The target is a DUF3284 domain-containing protein from Schleiferilactobacillus.

Target sequence: MEIKETLNVPVKYLWHNILKSVLYDARKETGKPLTETQLTGLKYTKTFSNHQQATLQILTVEPEQEYAYTTTTARNAYTVRYVLTPAGDGKTTVVYTEKIDSKGGLQKANDFITSILLGWQRKRGFKKMLKQMEETYQQA

Starting nanobody, numbered sequentially along the chain: QLQLVESGGGLVQAGGSMRLSCAASRNFFFNYMGWHRQAPGKQRELVAKIEYGIINYADSVKGRFTISRDNTKNTVYLQMNSLKVEDTAVYYCAAIPLFTKSTYWGQGTQVTVSS

The two are predicted to dock like this:
């Protein structure tokens, strides 16, 4: 899944919101007082309520440019990437990508059709949340 | 600090209505806000969620409960109508920040439905 959106906010504002969330999550899950420079390559485990575990690994933390991570479960690996590009006039283009590396193949045909429909709804919802962030900036 | 503050719980008679609220820290953006509940001796279960603007309900509450969200206040609501004794539980707010997949939980609020 890929989403491209141009927002009427500076790149520093988007990066600040990304970094704030990433640092909060990493600090809470590890119990360590981590800083931005300690994030690239960081790996930590999450345990869900059903006792299943996922491993998160931060791949890229490039200030004001790129954030990427992988979440690995027993059956799937999910790679998420945010790429930020200044678009002139105080605007920023964000490209969000989500890649699923599943080798199971148990649900290919019907899951593909359902994934396309859910993908459109998820894209709309994600864009709406980015616009909410834009509105918050403009009201400050 | 990320905080989730639930309110609105309490005692209500069967057939009655109750509205829960959960206010999340306004300096975060969330792609998920929802309600889960835990009855005594049972595991925590999903009640209702809004994920990327998509609403889902547990089958046991469809048609009786309504979830809504005010994005400007980072607040999610659960309107519970036609309450049953089996709806008695601690109700927990859950949220996931936009740029992570970590679920954060509130402290919970008790809902007790008397016959």
């Amino acid at each position: 899944m890929e989403i491209k959106e141009t927002l009427n906010v500076p790149v520093k504002y988007l990066w600040h919101n990304i970094l704030k969330s990433v640092l909060y999550d990493a600090r809470k899950e590890t119990g360590k007082p981590l800083t931005e420079t300690q994030l690239t390559g960081l790996k930590y485990t999450k345990t869900f309520s059903n006792h299943q575990q996922a491993t998160l690994q931060i791949l890229t933390v490039e200030p004001e440019q790129e954030y990427a991570y992988t979440t690995t479960t027993a059956r799937n690996a999910y790679t998420v990437r945010y790429v930020l590009t200044p678009a002139g006039d105080g605007k920023t283009t964000v490209v969000y990508t989500e890649k699923i590396d599943s080798k199971g193949g148990l649900q290919k045909a019907n899951d593909f059709i359902t994934s396309i429909l859910l993908g459109w709804q998820r894209k709309r919802g994600f864009k709406k949340m980015l616009k909410q962030m834009e509105e918050t900036y403009q009201q400050a | 600090q990320l905080q989730l503050v639930e309110s609105g719980g309490g005692l209500v008679q069967a057939g009655g209505s109750m509205r829960l609220s959960c206010a999340a820290s306004r300096n975060f953006f969330f792609n998920y806000m929802g309600w889960h509940r835990q009855a005594p001796g049972k595991q925590r279960e999903l009640v209702a969620k809004i994920e990327y603007g998509i609403i889902n309900y547990a089958d046991s509450v469809k048609g009786r409960f309504t979830i809504s969200r005010d994005n400007t206040k980072n607040t999610v609501y659960l309107q519970m109508n036609s309450l049953k004794v089996e709806d008695t539980a601690v109700y927990y707010c859950a949220a996931i920040p936009l740029f992570t997949k970590s679920t954060y939980w509130g402290q919970g609020t008790q809902v007790t439905v008397s016959s």

All structures and binding outcomes here are computed, and none has been checked by experiment.

## Design 1: CDR1 and CDR2

Problem: What does Asn27→Asp/Tyr52→Phe do for the nanobody?

Solution: Predicted binding is about the same, so the starting design remains the parent. Position 27 hydrogen-bonds to target Lys20 through its backbone, which Asp also supplies. Phe52 rests against target Arg122, Gly125 and Phe126 just as Tyr does, suggesting that the hydroxyl matters little here.

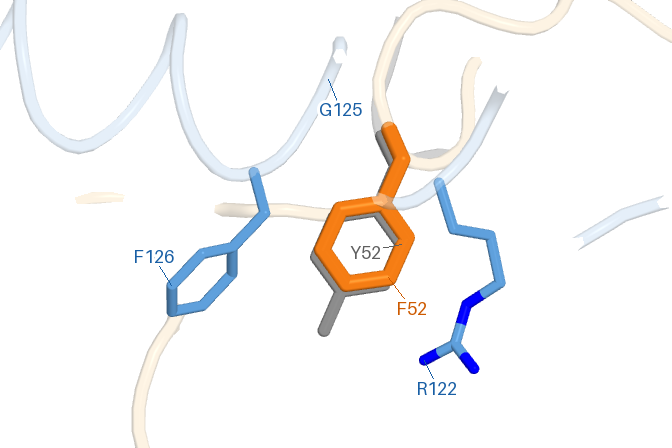
Tyr52→Phe, with the old side chain in gray, the new one in orange, and target Arg122, Gly125 and Phe126 in blue. These views use one predicted model apiece and draw its polar contacts as dashes; some don't hold up in repeat predictions, and the text doesn't count them.

## Design 2: Positions 99 and 102

Problem: How does the parent respond to Phe99→Asp/Ser102→Leu in CDR3?

Solution: Computed binding goes down sharply. In the parent, Phe99 sits against a largely hydrophobic target patch including Ile18, Tyr82 and Met133, while Ser102 hydrogen-bonds to target Asp25 and Lys46. The variant cannot be placed reliably, but a charge in that patch and the loss of the hydroxyl are both plausible costs.

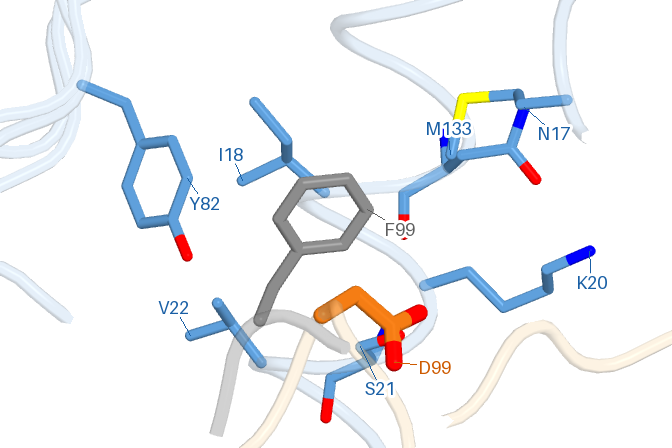
Phe99→Asp laid onto the parent's pose, near target Ile18, Tyr82 and Met133.

## Design 3: Position 103

Problem: What follows from Thr103→Gln alone, in CDR3?

Solution: This design is predicted to bind better and becomes the parent. Neither side chain holds a steady contact with the target, so there is no direct explanation. Elsewhere, binder Tyr52 gains target Leu118 and binder Lys101 gains target Ser115 and Ile116, while binder Ile54 leaves target Gln121.

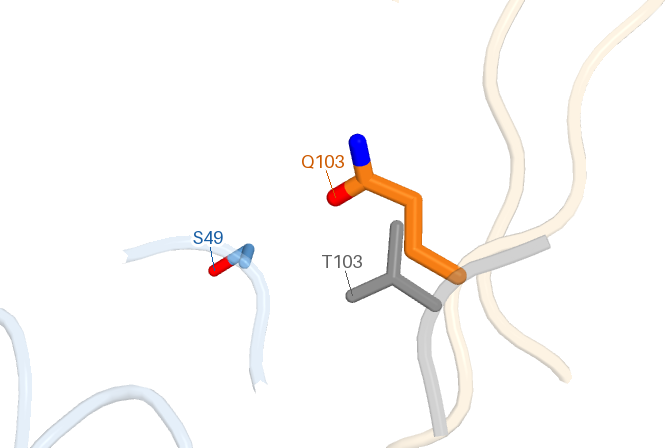
Thr103→Gln, shown with target Ser49.

## Design 4: Smaller residues in CDR3

Problem: How does Phe99→Leu/Ser102→Gly compare with the parent?

Solution: It is expected to be a much weaker binder, and its pose is uncertain. Leu is hydrophobic but may not fill the ring's space by target Ile18, Tyr82 and Met133. Gly has no hydroxyl to offer target Asp25 and Lys46. Either replacement could be responsible.

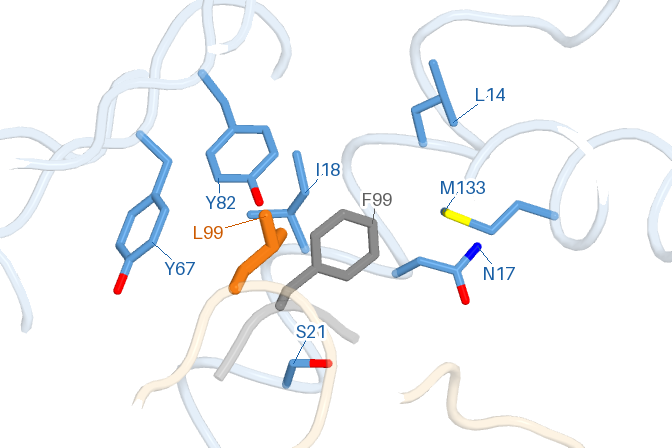
Phe99→Leu among target Leu14, Ile18, Tyr82 and Met133.

## Design 5: Positions 97 and 101

Problem: What happens with Pro97→Asn/Lys101→Leu in CDR3?

Solution: Computed binding goes up, and both replacements are carried forward. Pro97 only grazes target Ser21, whereas Asn's amide hydrogen-bonds to it. Leu101 trades lysine's packing against target Ser115 and Ile116 for light contact with a mostly nonpolar group including Phe48, Tyr69 and Leu117. The new bond, the removed charge or both may help.

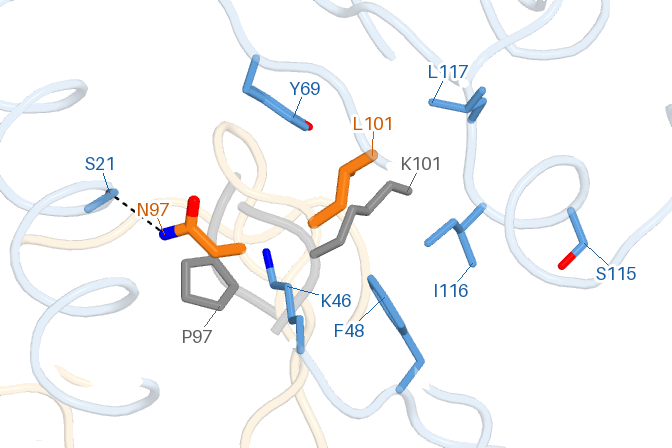
Pro97→Asn/Lys101→Leu with target Ser21, Phe48, Tyr69 and Ile116.

## Design 6: Position 28

Problem: What is the effect of Phe28→Ile in CDR1?

Solution: Predicted binding is far weaker. The Phe ring lies against Lys20, Ser21 and Tyr24 on a target helix. Ile merely brushes the first two and misses Tyr24, so a short, branched side chain seems unable to cover this surface.

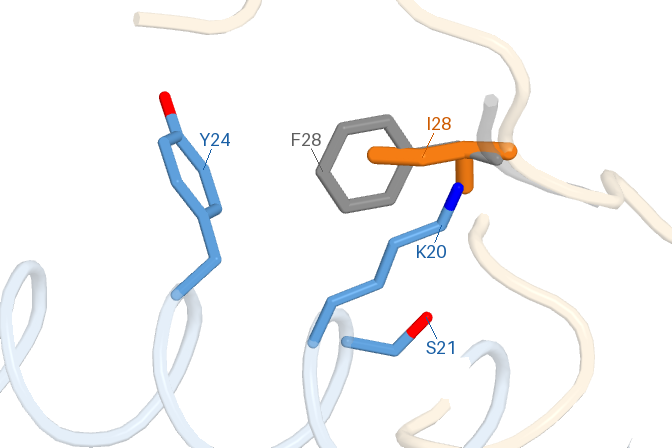
Phe28→Ile beside target Lys20, Ser21 and Tyr24.

## Design 7: Positions 52 and 97

Problem: Where does Tyr52→Phe/Asn97→Leu take the parent?

Solution: The pair is predicted to diminish binding. Leu97 still touches target Ser21, but its side chain cannot hydrogen-bond. Phe52 keeps target Phe126 and gains Met129 while losing Leu118, Arg122 and Gly125. Since Phe52 is tolerated in design 1, the missing bond is a reasonable suspect, though it is not tested alone.

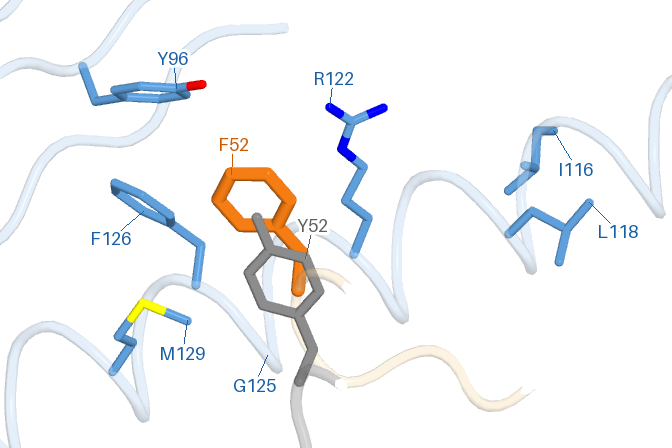
Tyr52→Phe with target Leu118, Arg122, Phe126 and Met129.

## Design 8: Positions 52 and 101

Problem: How does Tyr52→His/Leu101→Tyr fare?

Solution: It is predicted to bind worse. The smaller, more polar His52 loses contact with target Phe126. Tyr101 hydrogen-bonds to target Tyr96 and packs against Ile116, but these gains may not offset the lost aromatic contact, or its bulk may be a cost in itself.

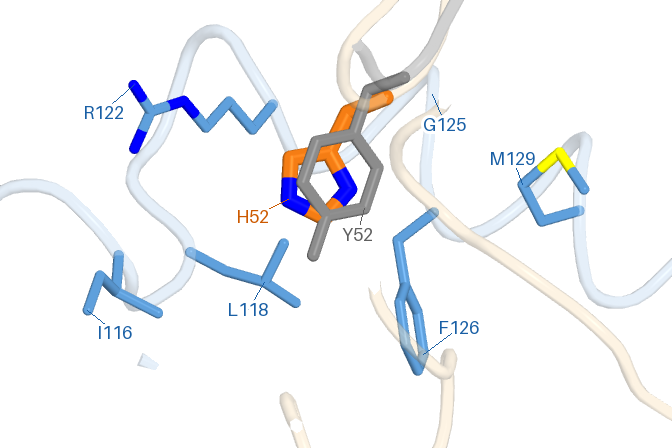
Tyr52→His near target Leu118, Arg122, Gly125 and Phe126.

## Design 9: Two branched side chains

Problem: What does Phe28→Ile/Ser102→Thr do?

Solution: Computed binding goes down. Ile28 has no lasting hold on the target, and binder Leu2 loses target Tyr24. Thr102 keeps the hydrogen bond to target Asp25 and adds packing against Tyr24, but drops the bond to Lys46. Design 6 suggests that Ile28 could account for the decline.

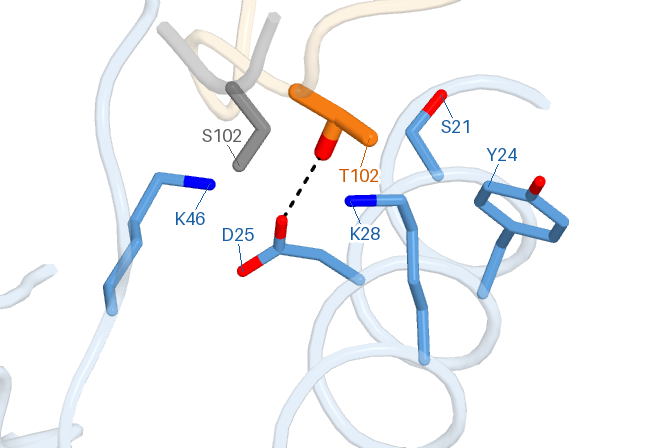
Ser102→Thr with target Tyr24, Asp25 and Lys46.

## Design 10: An amide at 28

Problem: How does the polar replacement Phe28→Gln compare?

Solution: Predicted binding is weaker. Gln maintains none of the ring's contacts with target Lys20, Ser21 and Tyr24, and binder Leu2 loses its backbone hydrogen bond to that tyrosine. Together with the Ile results, this suggests that the helix prefers a broad aromatic face.

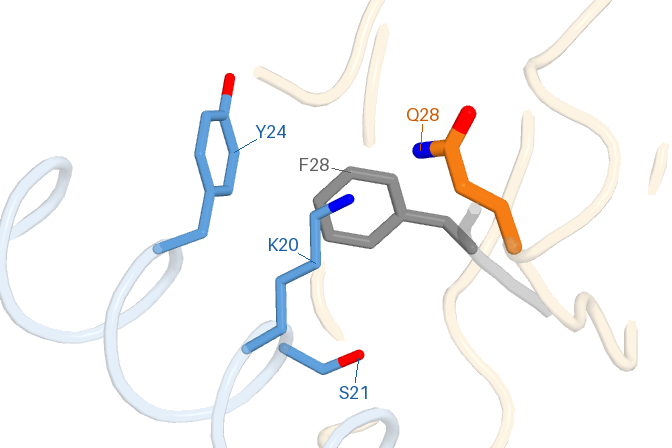
Phe28→Gln beside target Lys20, Ser21 and Tyr24.

## Design 11: Position 100

Problem: What comes of Thr100→Asp in CDR3?

Solution: This design is predicted to bind much worse. Thr100 nestles against target Ser21, Val22 and Asp25, with a backbone hydrogen bond to Lys46. Asp finds hydrogen bonds to target Ser21 and the Val22 backbone, but the pose shifts and binder Leu2 and Phe28 lose target Tyr24. Repulsion from target Asp25 may drive the move.

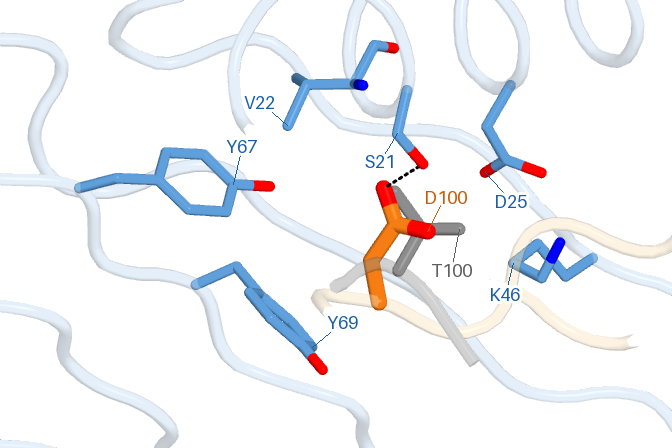
Thr100→Asp among target Ser21, Val22, Asp25 and Tyr69.

## Design 12: Positions 101 and 103

Problem: How does the parent take Leu101→Gly/Gln103→Ala?

Solution: The pair is predicted to boost binding, making this the new parent. Like Leu, Gly101 touches the target only lightly. Ala103 exchanges Gln's hydrogen bond to target Ser49 for packing against Asp111. Binder Glu51 also gains target Leu117, while losing a salt bridge to target Arg122. Smaller side chains may let the target's 110–117 loop settle against the nanobody.

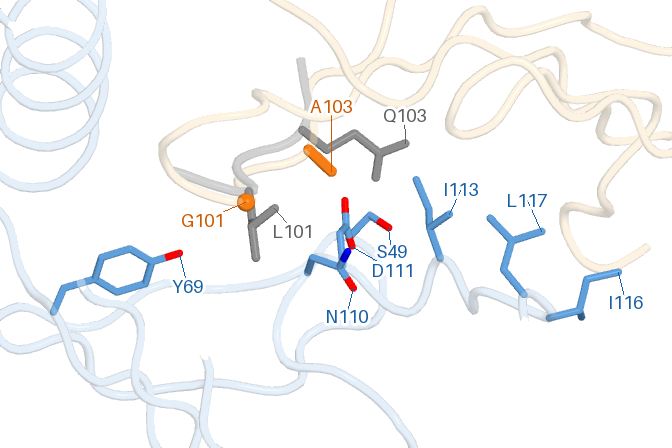
Leu101→Gly/Gln103→Ala with target Ser49, Tyr69, Asn110 and Asp111.

## Design 13: Positions 27 and 52

Problem: What is the result of Asn27→Leu/Tyr52→Arg?

Solution: Computed binding goes down steeply. Leu27 preserves the backbone bond to target Lys20. Arg52 gives up the ring's packing against target Leu117, Gly125, Phe126 and Met129, and forms a salt bridge with target Glu98 while approaching Arg122. Lost packing and neighboring positive charges probably outweigh that bridge.

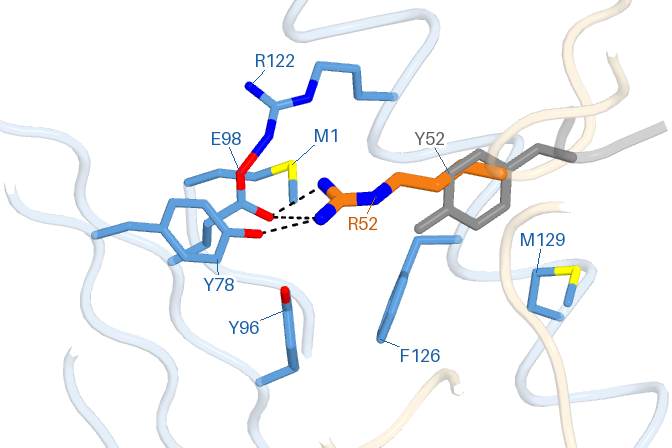
Tyr52→Arg with target Glu98, Arg122, Phe126 and Met129.

## Design 14: Aromatics in CDR1

Problem: How does Asn27→Tyr/Tyr32→Phe turn out?

Solution: It is expected to be a far weaker binder. Tyr27 keeps the backbone bond to target Lys20 and adds packing there, but Phe32 loses Tyr's contact with target Ile113, and binder Glu51 leaves target Leu117. A looser hold on that loop may contribute, though the contacts hardly explain so large a drop.

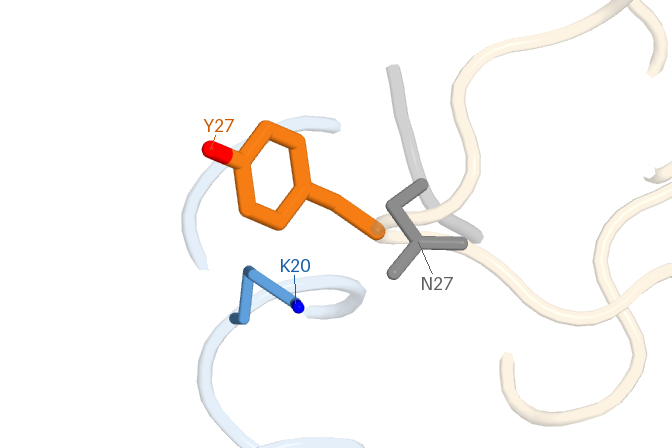
Asn27→Tyr beside target Lys20.

## Design 15: Positions 96 and 103

Problem: What does Ile96→Ser/Ala103→Tyr do in CDR3?

Solution: Predicted binding is weaker. The small, polar Ser96 loses Ile's hydrophobic contact with target Ile113, and Tyr103 leans on target Phe48 and Ser49 instead of Asp111. The pose shifts, and binder Glu51 and Ile54 lose target Leu117. Either replacement could be unsettling the target's loop.

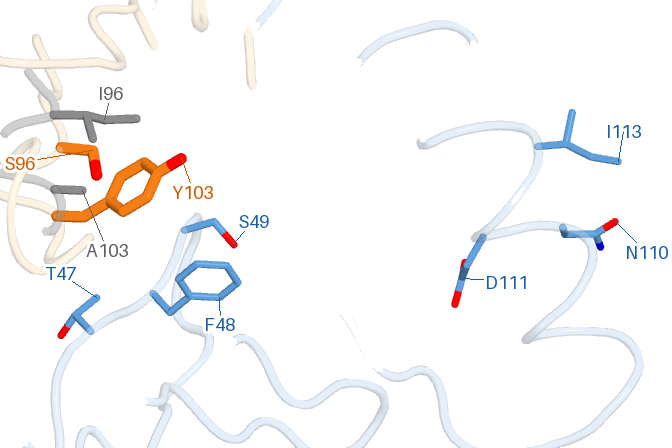
Ile96→Ser/Ala103→Tyr with target Phe48, Ser49, Asp111 and Ile113.

## What this target wants

The best overall is design 12, which carries Pro97→Asn/Lys101→Gly/Thr103→Ala and is predicted to bind far better than the start.

Final sequence: QLQLVESGGGLVQAGGSMRLSCAASRNFFFNYMGWHRQAPGKQRELVAKIEYGIINYADSVKGRFTISRDNTKNTVYLQMNSLKVEDTAVYYCAAINLFTGSAYWGQGTQVTVSS

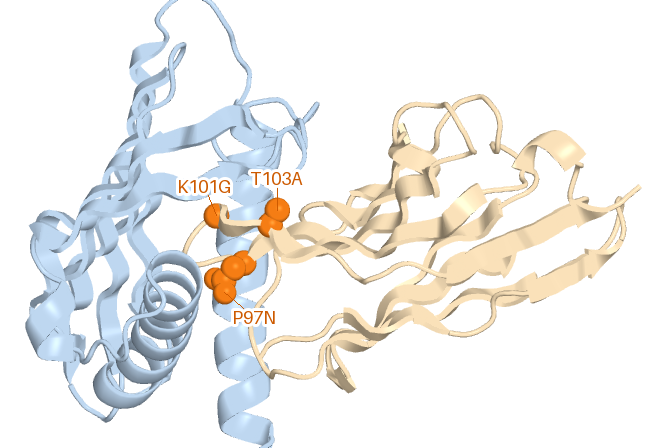
The final complex, with the target in pale blue, the binder in pale orange and the side chains that differ from the start as orange spheres.

The predictions favor aromatic rings against the target's helices: binder Phe28 on target Lys20 and Tyr24, binder Phe99 on target Ile18 and Met133, and binder Tyr52 on target Phe126 and Met129. The evidence is firmest for Phe28, the only one of these replaced alone.

In CDR3, they favor small, uncharged hydrogen-bonding residues, with Asn97 facing target Ser21, and Thr100 and Ser102 facing target Asp25. Binder Gly101 and Ala103 do best as a pair, perhaps by making room for the target's 110–117 loop. There, binder Tyr32 and Ile96 offer nonpolar surface to target Ile113, and CDR2 meets target Leu117.

The clearest things to avoid are losing the ring at binder position 28 and placing an acid at 100. Paired replacements also argue against charge at 52 or 99 and bulky rings at 101 or 103. In these models, a new hydrogen bond or salt bridge often fails to make up for lost aromatic packing.